Q: How does an antibody grip a patch crowded with arginine and lysine, whose charged tips need polar partners while their long stems favor nonpolar company? That is the problem at this site on a GIY-YIG domain-containing protein.

The target sequence is: MANLHYFYVLLCRDQSLYGGYTTDLKRREQEHNKGIGAKYTRAQARRPVKLIYAECFETRSDAMRAEALFKQQTRAQKDQYLANQGVRVPYDRRYRSVMIDKRGAGDESTE

The starting antibody Fv is: VH: QITLKESGPTLVKPTQTLTLTCTFSGFSLATSYGLYSWIRQPPGKALEWLASIDWDDEKDYNPSLKSRLTVTKDTSKNQVVLTMTNMDPVDTATYYCARFQPGGFGYWGQGTLVTVSS VL: DIQMTQSPSSLSTSVGDRVTITCRASQDIDEFLAWYQQKPGKAPKLLIYDADTLQSGVASRFSGSGSGTDFTFTISSLQPEDVATYFCQQANSVPFTFGQGTKLEIK

Modelled complex:
Amino acid sequence: MANLHYFYVLLCRDQSLYGGYTTDLKRREQEHNKGIGAKYTRAQARRPVKLIYAECFETRSDAMRAEALFKQQTRAQKDQYLANQGVRVPYDRRYRSVMIDKRGAGDESTE
Amino acid sequence: QITLKESGPTLVKPTQTLTLTCTFSGFSLATSYGLYSWIRQPPGKALEWLASIDWDDEKDYNPSLKSRLTVTKDTSKNQVVLTMTNMDPVDTATYYCARFQPGGFGYWGQGTLVTVSS
Amino acid sequence: DIQMTQSPSSLSTSVGDRVTITCRASQDIDEFLAWYQQKPGKAPKLLIYDADTLQSGVASRFSGSGSGTDFTFTISSLQPEDVATYFCQQANSVPFTFGQGTKLEIK
């Protein structure tokens, strides 16, 4: 059951972006909203958060690589990346989160 | 370009209820994410945060004033409204609306001075 | 409530000088601290957030540092247009609270 790996992006209450890794998107969003997710989301001005984007991978290493690449970007680069993936920018509450399935797309698949 | 503008009375008598309106331009409250706040500053004194309301209508109030404050959002008018009951001369201040952005209040209205006097 | 205490309360110095203002929080606020500039009759302007991150469009002579309870704001070389009052603000928890301000003047 825990063989799916996600890189995900949250939009925080203060409109900051948080990139993370998880095997369970719903549980992780709930943890952030309780203030027990990450240091970044402990501040009350950053909660509640909304999951706006995720990429699904076969392996942990591929998902964590995606997370690391996203975290290296400036805010302008993050916005452009998400827009290229189909997220509405400026972010718009009327639109559902975007989910991208990248299973089988990586060149470093592991069992 | 995002702008915020406070409107409402500039003179209020003691015990009256103050209602202030913040009108937003450059984005839609109905479609945007955001945290919208009221902050006041008595003449020559520190800023005091009063209340916030977010895109999902979750509200926070300064506990010292909570029984006197109500914040609401009207997305059809693109407005956030503050109501403060039982005004007193010590409530004389410039009242600001502000929008919180990552880490701080990045957008402010010009402010409106409200004087509480008989 | 988290109290924010600034030091000094006022400062008079010369153009080109380095200015340092400190802010102390009554409890641990991690890095969730902002610095503002306010000129007379104007709304505050956000300069720095998350203790050390410069707001877009703000001059690079402004900087911040610190975490936990002790924070520092620096102007590396004071300019005439920097005459203002400077405030810290914690964004860790409600109520959001502000320091009492530091009035900066040029000799």

A: Acidic side chains can pair with the tips, and aromatic or aliphatic ones can cover the stems. Every structure and outcome here is an in silico prediction, drawn from a model's assessment of the interface rather than from measurement. Binder residues are marked VH or VL and numbered sequentially along each chain; unmarked residues are the target's.

Q: VH Leu35 rests against the target's Arg13, and VH Asp60 forms a salt bridge with it. How do VH L35T and D60E affect recognition?

A: Predicted recognition suffers badly. No reliable pose emerges, so the new contacts are unknown. Shortening the nonpolar side chain while lengthening the acid may spoil the fit around Arg13.

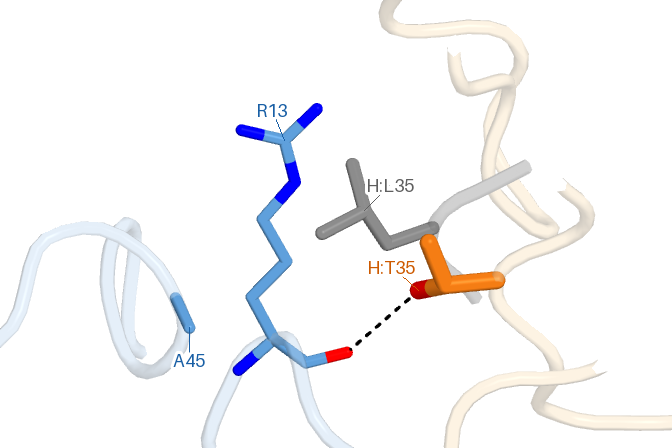
VH L35T beside target Arg13 and Ala45, with the old side chain gray, the new one orange and target residues blue. In every panel, a dashed line is a polar contact in that particular model; some don't hold up in repeat predictions, and the text doesn't count them.

Q: I'm thinking about VH S32T, L35I and D54S. The serine grazes Tyr91 and Arg93, while the leucine and aspartate lie against Arg13, the aspartate pairing with its charge. Worth it?

A: Probably not; binding is predicted to fall steeply. The complex is too uncertain to read, though removing an acid from Arg13 is a plausible cause.

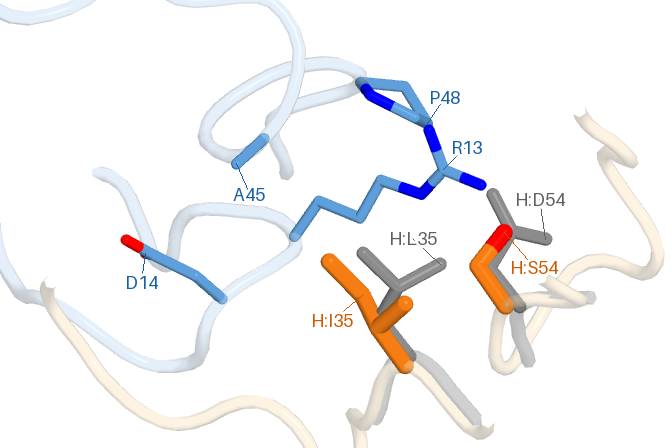
VH L35I and D54S with target Arg13, Asp14, Ala45 and Pro48.

Q: VH Asp54 and VH Asp56 form salt bridges with Arg13 and Arg93 respectively, and VL Ser93 brushes Gln44. Do VH D54N and D56E with VL S93R reduce affinity?

A: Yes, predicted affinity drops sharply, with no dependable pose. Losing an acid and adding a base probably suits this positive surface poorly.

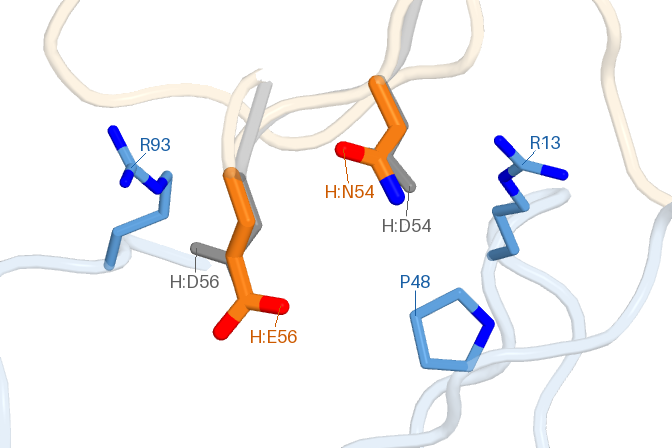
VH D56E and D54N laid onto the parent's pose, with target Arg13, Pro48 and Arg93.

Q: Is VH L35Q, W55E and E58W a gain-of-affinity combination? The leucine contacts Arg13, which the glutamate just reaches. The tryptophan lies against Cys12, Arg13, Pro48 and Arg93, with a backbone hydrogen bond to the last.

A: No, modelled affinity is much lower, and the binder cannot be placed with confidence. Glutamate probably cannot replace the broad surface of the tryptophan ring, though the other edits may contribute.

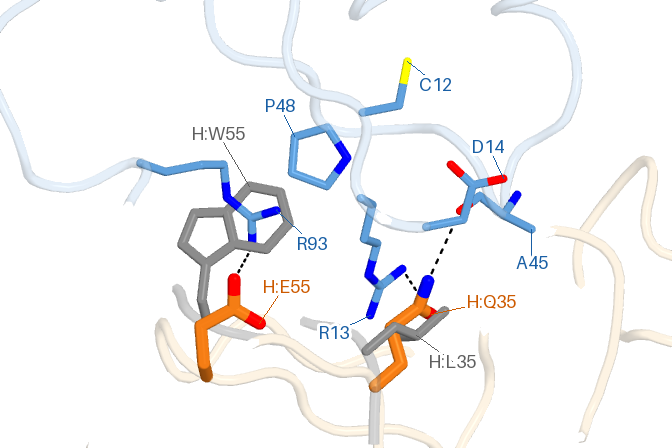
VH W55E and L35Q with target Cys12, Arg13, Pro48 and Arg93.

Q: VH Pro102 sits against Asp14, Gln15 and Ser16, while VL Asp30 touches Lys39 and pairs with Arg42. Give me a call on VH P102S with VL D30E: keep, cut, or indifferent?

A: Cut; computed binding worsens greatly. There is no trustworthy pose to explain why, but serine may loosen CDR-H3, and the longer acid may meet Arg42 less well.

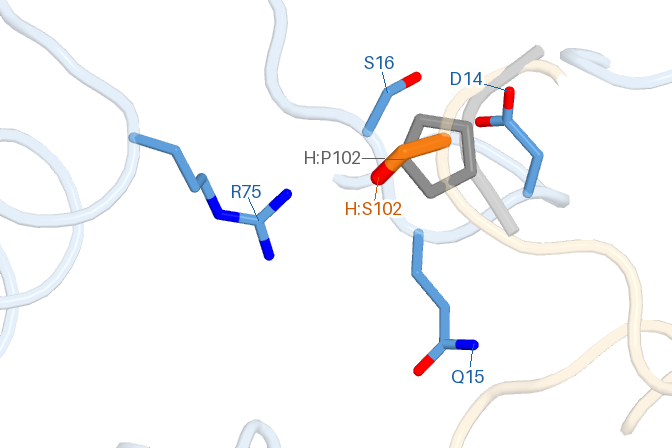
VH P102S with target Asp14, Gln15, Ser16 and Arg75.

Q: VH D54N, VH P102E and VL S93T change the acid on Arg13, that same proline and the serine near Gln44. Is the effect on affinity positive, negative, or null?

A: Negative, by prediction. VH Glu102 gains a salt bridge to Arg75 and a backbone hydrogen bond with Asp14, while VL Thr93 still only skims Gln44. VH Asn54 hardly reaches Arg13, so the lost salt bridge may matter more than the new one.

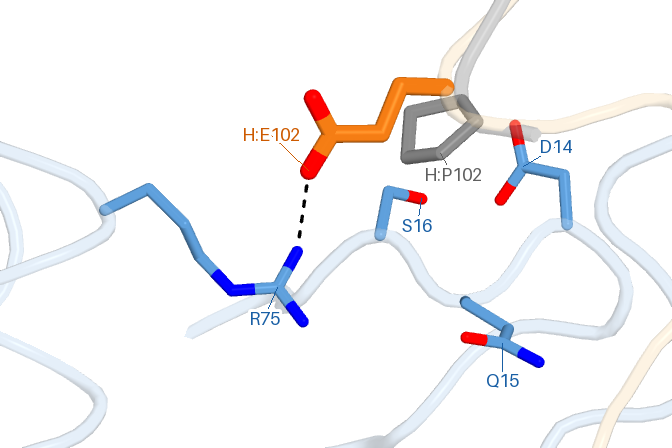
VH P102E with target Asp14, Gln15, Ser16 and Arg75.

Q: VL Phe32 lies against Tyr40, Ala43 and Arg46, and VL Asn92 bonds backbone to backbone with Gln44. Could you help me understand how VL F32H and N92L affect recognition?

A: Predicted recognition improves, and this mutant becomes the parent sequence. VL His32 stays against Tyr40 and Ala43 and adds a hydrogen bond to the Lys39 backbone. VL Leu92 keeps the Gln44 bond and leans on Arg42. Either addition could explain the gain, which comes despite VH Asp56 losing its salt bridge to Arg93.

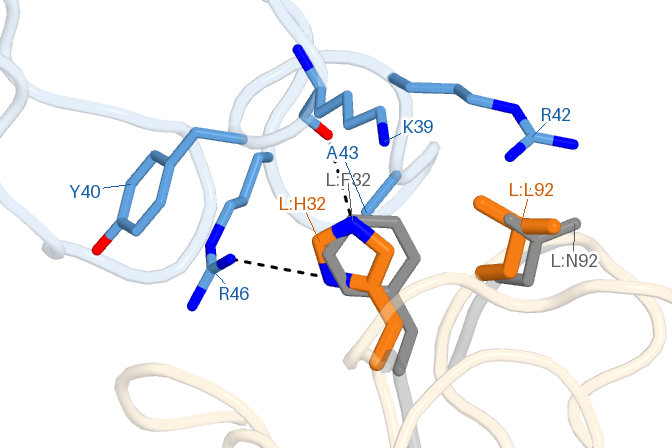
VL F32H and N92L with target Lys39, Tyr40, Arg42, Ala43 and Arg46.

Q: VH Asp60 pairs with Arg13, and VH Gln101 grazes Asp14 and Gln15. Are VH D60N and Q101Y worth it?

A: Probably, yes. A gain in binding is predicted, and both join the parent sequence. VH Asn60 holds Arg13 by a hydrogen bond, so a charge seems unnecessary there. VH Tyr101 settles against Gln15 and Ser16 and hydrogen-bonds to Arg75, plausibly filling space that glutamine leaves unused.

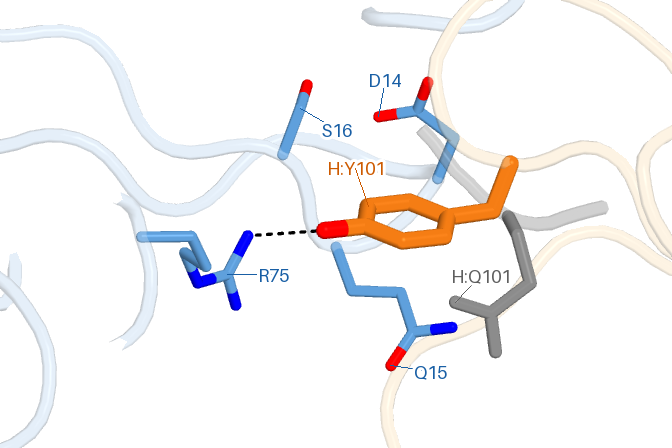
VH Q101Y with target Asp14, Gln15, Ser16 and Arg75.

Q: VH Asp54 still pairs with Arg13, and VH Phe100 contacts Asp14 and Ala45. Do VH D54N and F100R reduce affinity?

A: Yes, a large loss is predicted, with no clear binding arrangement. Although arginine could in principle pair with Asp14, these edits remove a ring and make the binder more positive against a basic site, both likely costs.

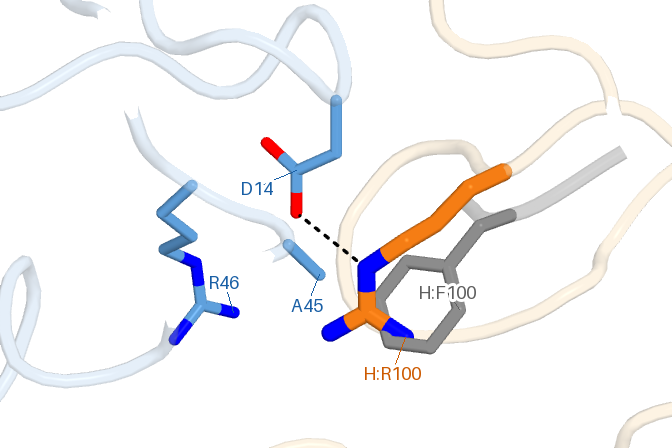
VH F100R with target Asp14, Ala45 and Arg46.

Q: VH Ala30 has a backbone hydrogen bond to Arg93, and VL His32 bonds to Lys39 while touching Tyr40 and Ala43. Does VH A30E with VL H32L bring a gain in affinity?

A: No, it reduces modelled affinity. VH Glu30 keeps the backbone bond but finds no salt bridge, and VL Leu32 retains only Ala43. Losing the histidine's hydrogen bond and its contact with Tyr40 is the likely cost.

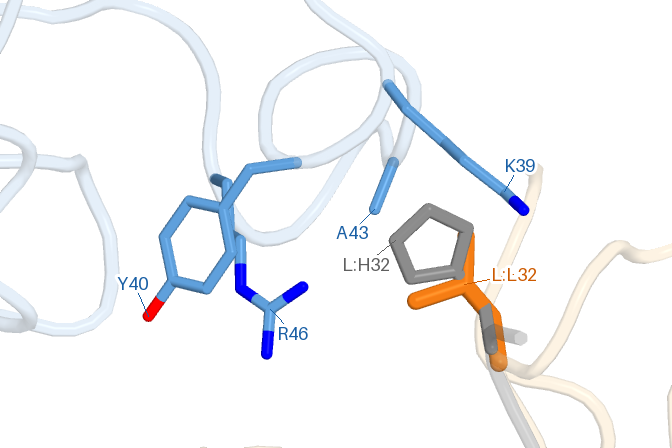
VL H32L with target Lys39, Tyr40, Ala43 and Arg46.

Q: VH Phe100 rests on Asp14 and Ala45, while VH Pro102 and VL Val94 have backbone hydrogen bonds to Arg46 and Gln44 respectively. VH F100Y, VH P102R and VL V94T: keep, cut, or indifferent?

A: Keep; predicted binding improves, and all three enter the parent sequence. VH Tyr100 preserves the ring's contacts, and VL Thr94 adds packing and a side-chain hydrogen bond to Gln44. VH Arg102 bonds backbone to backbone with Asp14 and lies against Arg75, which loses its bond to VH Tyr101. The new contacts apparently outweigh having two positive charges close together, but no single edit can take the credit.

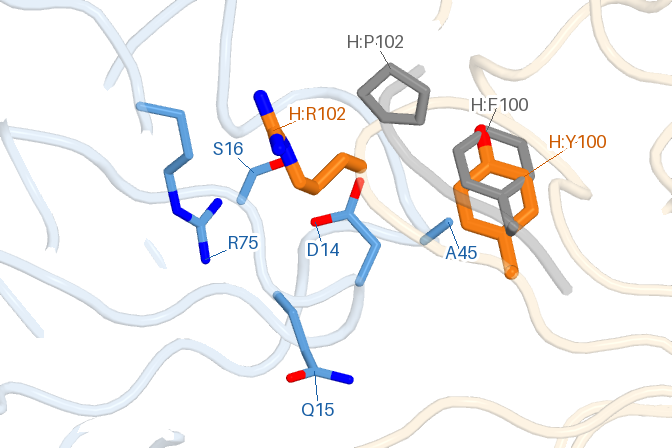
VH P102R and F100Y with target Asp14, Gln15, Ala45 and Arg75.

Q: VH Thr31 and VH Trp55 both have backbone bonds to Arg93; the threonine also touches Arg94, and the tryptophan lies against Arg13 and Arg93. VL Asp50 pairs with Arg46. Is the effect of VH T31K, VH W55E and VL D50L positive, negative, or null?

A: Strongly negative in the prediction. VH Lys31 makes no lasting contact, VH Glu55 forms a salt bridge with Arg93, and VL Leu50 touches Tyr40. The new charge pair seems poor compensation for the lost ring, backbone bonds and Arg46 bridge.

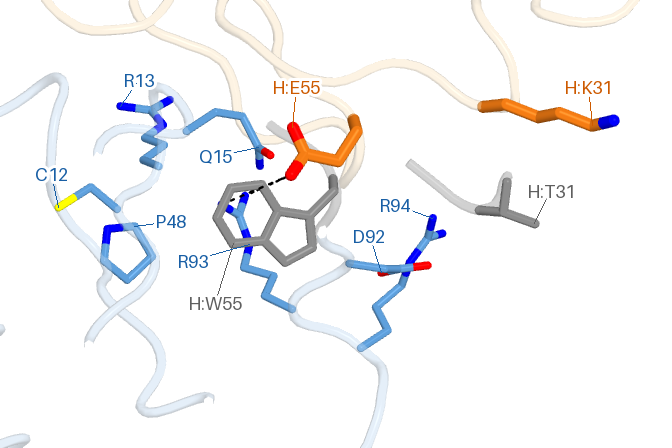
VH W55E and T31K with target Arg13, Asp92, Arg93 and Arg94.

Q: VL Asp30 contacts Lys39 and pairs with Arg42, and VL Ser93 only brushes Gln44. What do VL D30G and S93D do to recognition?

A: Recognition is expected to suffer. VL Asp93 gains packing and a hydrogen bond with Gln44, but VL Gly30 scarcely reaches Arg42, and some VH contacts with Arg93 and Arg94 disappear. Net charge is unchanged, which suggests that where an acid sits matters.

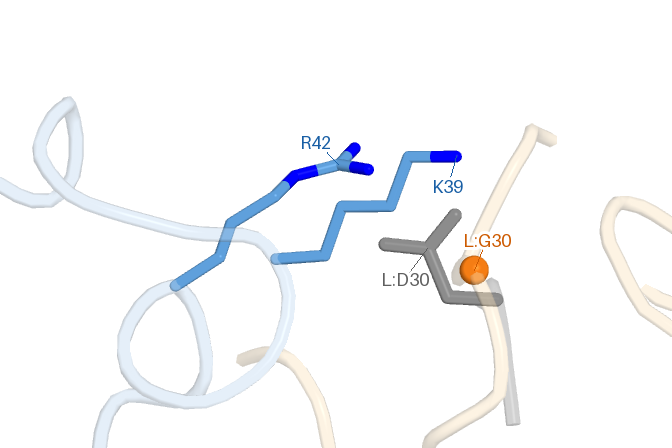
VL D30G with target Lys39 and Arg42.

Q: I'm considering VH D54E and R102A, at the acid on Arg13 and the arginine that meets Asp14 and Arg75. Worth it?

A: Probably not; binding is predicted to fall a long way. VH Glu54 keeps the salt bridge, and VH Ala102 keeps the Asp14 backbone bond but loses Arg75. Several CDR-H1 contacts also go, perhaps because the longer acid shifts the fit. The local changes do not readily explain so large a drop.

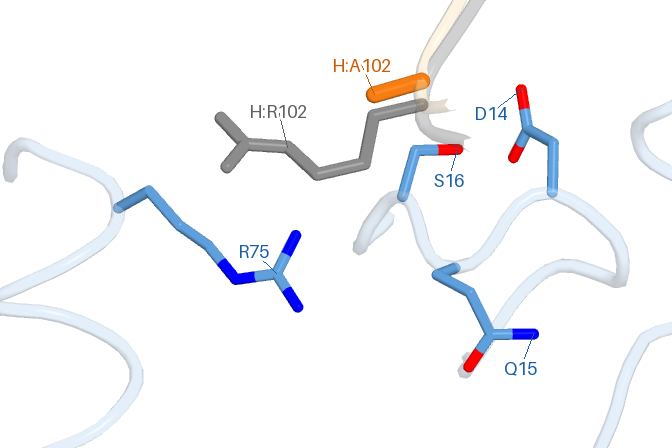
VH R102A with target Asp14, Gln15, Ser16 and Arg75.

Q: VH Tyr100 spans Asp14 and Ala45, and VL Asp50 pairs with Arg46. Do VH Y100N and VL D50F reduce affinity?

A: Yes, computed affinity is far lower. VH Asn100 reaches only Asp14, and VL Phe50 trades the salt bridge for contact with Tyr40. As with leucine there, nonpolar contact seems a poor substitute for the charge pair, though the missing VH ring may also count.

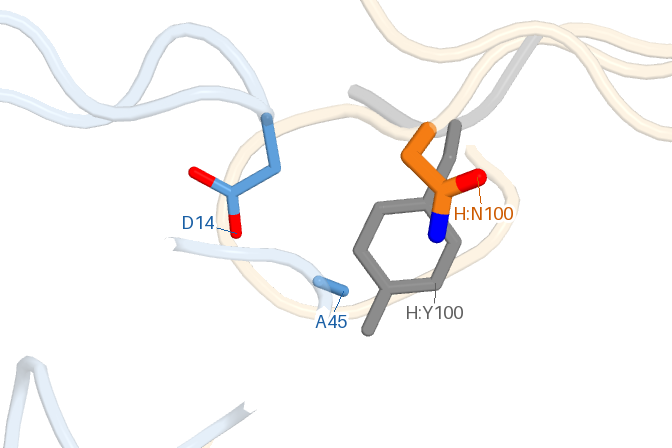
VH Y100N with target Asp14 and Ala45.

Q: VH Asp54 pairs with Arg13, while VL Leu92 leans on Arg42 and bonds to the Gln44 backbone. Is VH D54P with VL L92D a gain-of-affinity mutant?

A: No, predicted affinity falls heavily. VH Pro54 touches Arg13 without a salt bridge. VL Asp92 keeps the backbone bond but neither covers Arg42 nor pairs with it. Each arginine loses an interaction, which probably accounts for the decline.

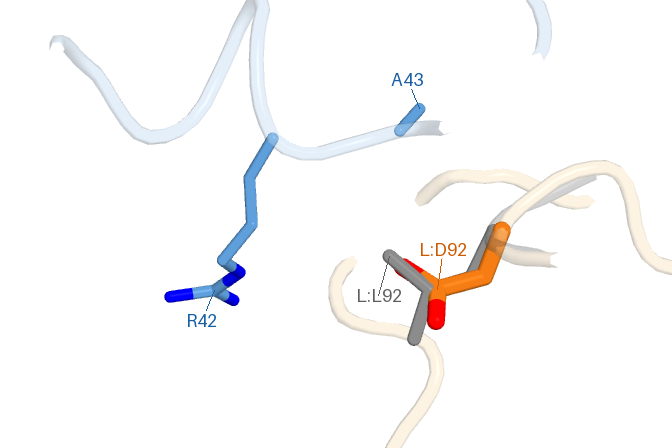
VL L92D with target Arg42 and Ala43.

Q: VL Asp50 pairs with Arg46, and VL Ala91 lightly touches Ala43 and Gln44. Your call on VL D50W and A91W: keep, cut, or indifferent?

A: Cut; modelled binding is much worse, and no convincing pose remains. Two bulky rings may crowd this part of the target while depriving Arg46 of its acid.

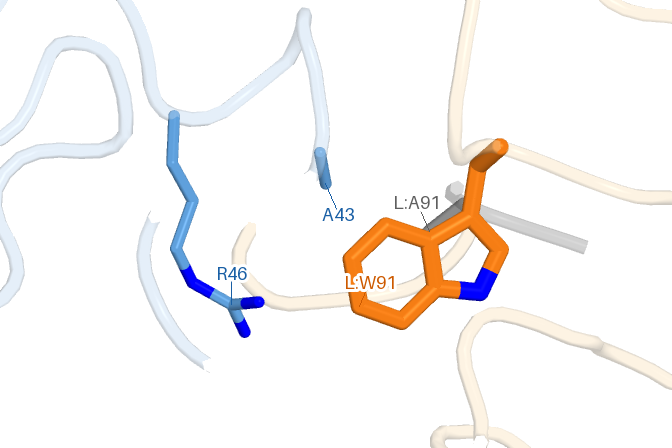
VL A91W with target Ala43 and Arg46.

Q: Which design comes out best overall?

A: The one carrying VH D60N, F100Y, Q101Y and P102R with VL F32H, N92L and V94T. It is predicted to bind far better than the start, with a confidently modelled interface.

Its sequence is: VH: QITLKESGPTLVKPTQTLTLTCTFSGFSLATSYGLYSWIRQPPGKALEWLASIDWDDEKNYNPSLKSRLTVTKDTSKNQVVLTMTNMDPVDTATYYCARYYRGGFGYWGQGTLVTVSS VL: DIQMTQSPSSLSTSVGDRVTITCRASQDIDEHLAWYQQKPGKAPKLLIYDADTLQSGVASRFSGSGSGTDFTFTISSLQPEDVATYFCQQALSTPFTFGQGTKLEIK

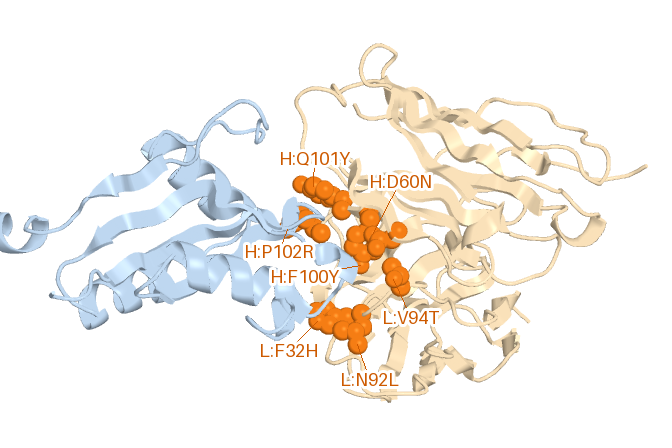
The whole final complex, with the target pale blue, the binder pale orange and side chains that differ from the start as orange spheres.

Q: What does this target want from a binder?

A: Edits always come in groups here, so preferences at single positions are inferences. The predictions favor well-placed short acids: VH Asp54 on Arg13, VL Asp30 on Arg42 and VL Asp50 on Arg46. They also favor aromatic surfaces, with VH Trp55 against Arg13 and Arg93, a ring at VH 100 over Asp14 and Ala45, and VH Tyr101 on Gln15. VH Tyr33, never edited, makes broad contact beside the backbone bonds from VH Ala30 and VH Thr31 to Arg93.

Around these, the favored design places hydrogen-bonding side chains at VL His32, VL Thr94 and VH Asn60, leucines at VH 35 and VL 92 against target arginines, and the long VH Arg102 against Arg75.

The predictions argue against removing or lengthening those acids, swapping the contact rings for nonaromatic side chains, or adding bulk at VL 50 and VL 91 together. They also discourage adding acids simply because the target is basic: even mutants that gain a salt bridge fare worse when they give up established contacts.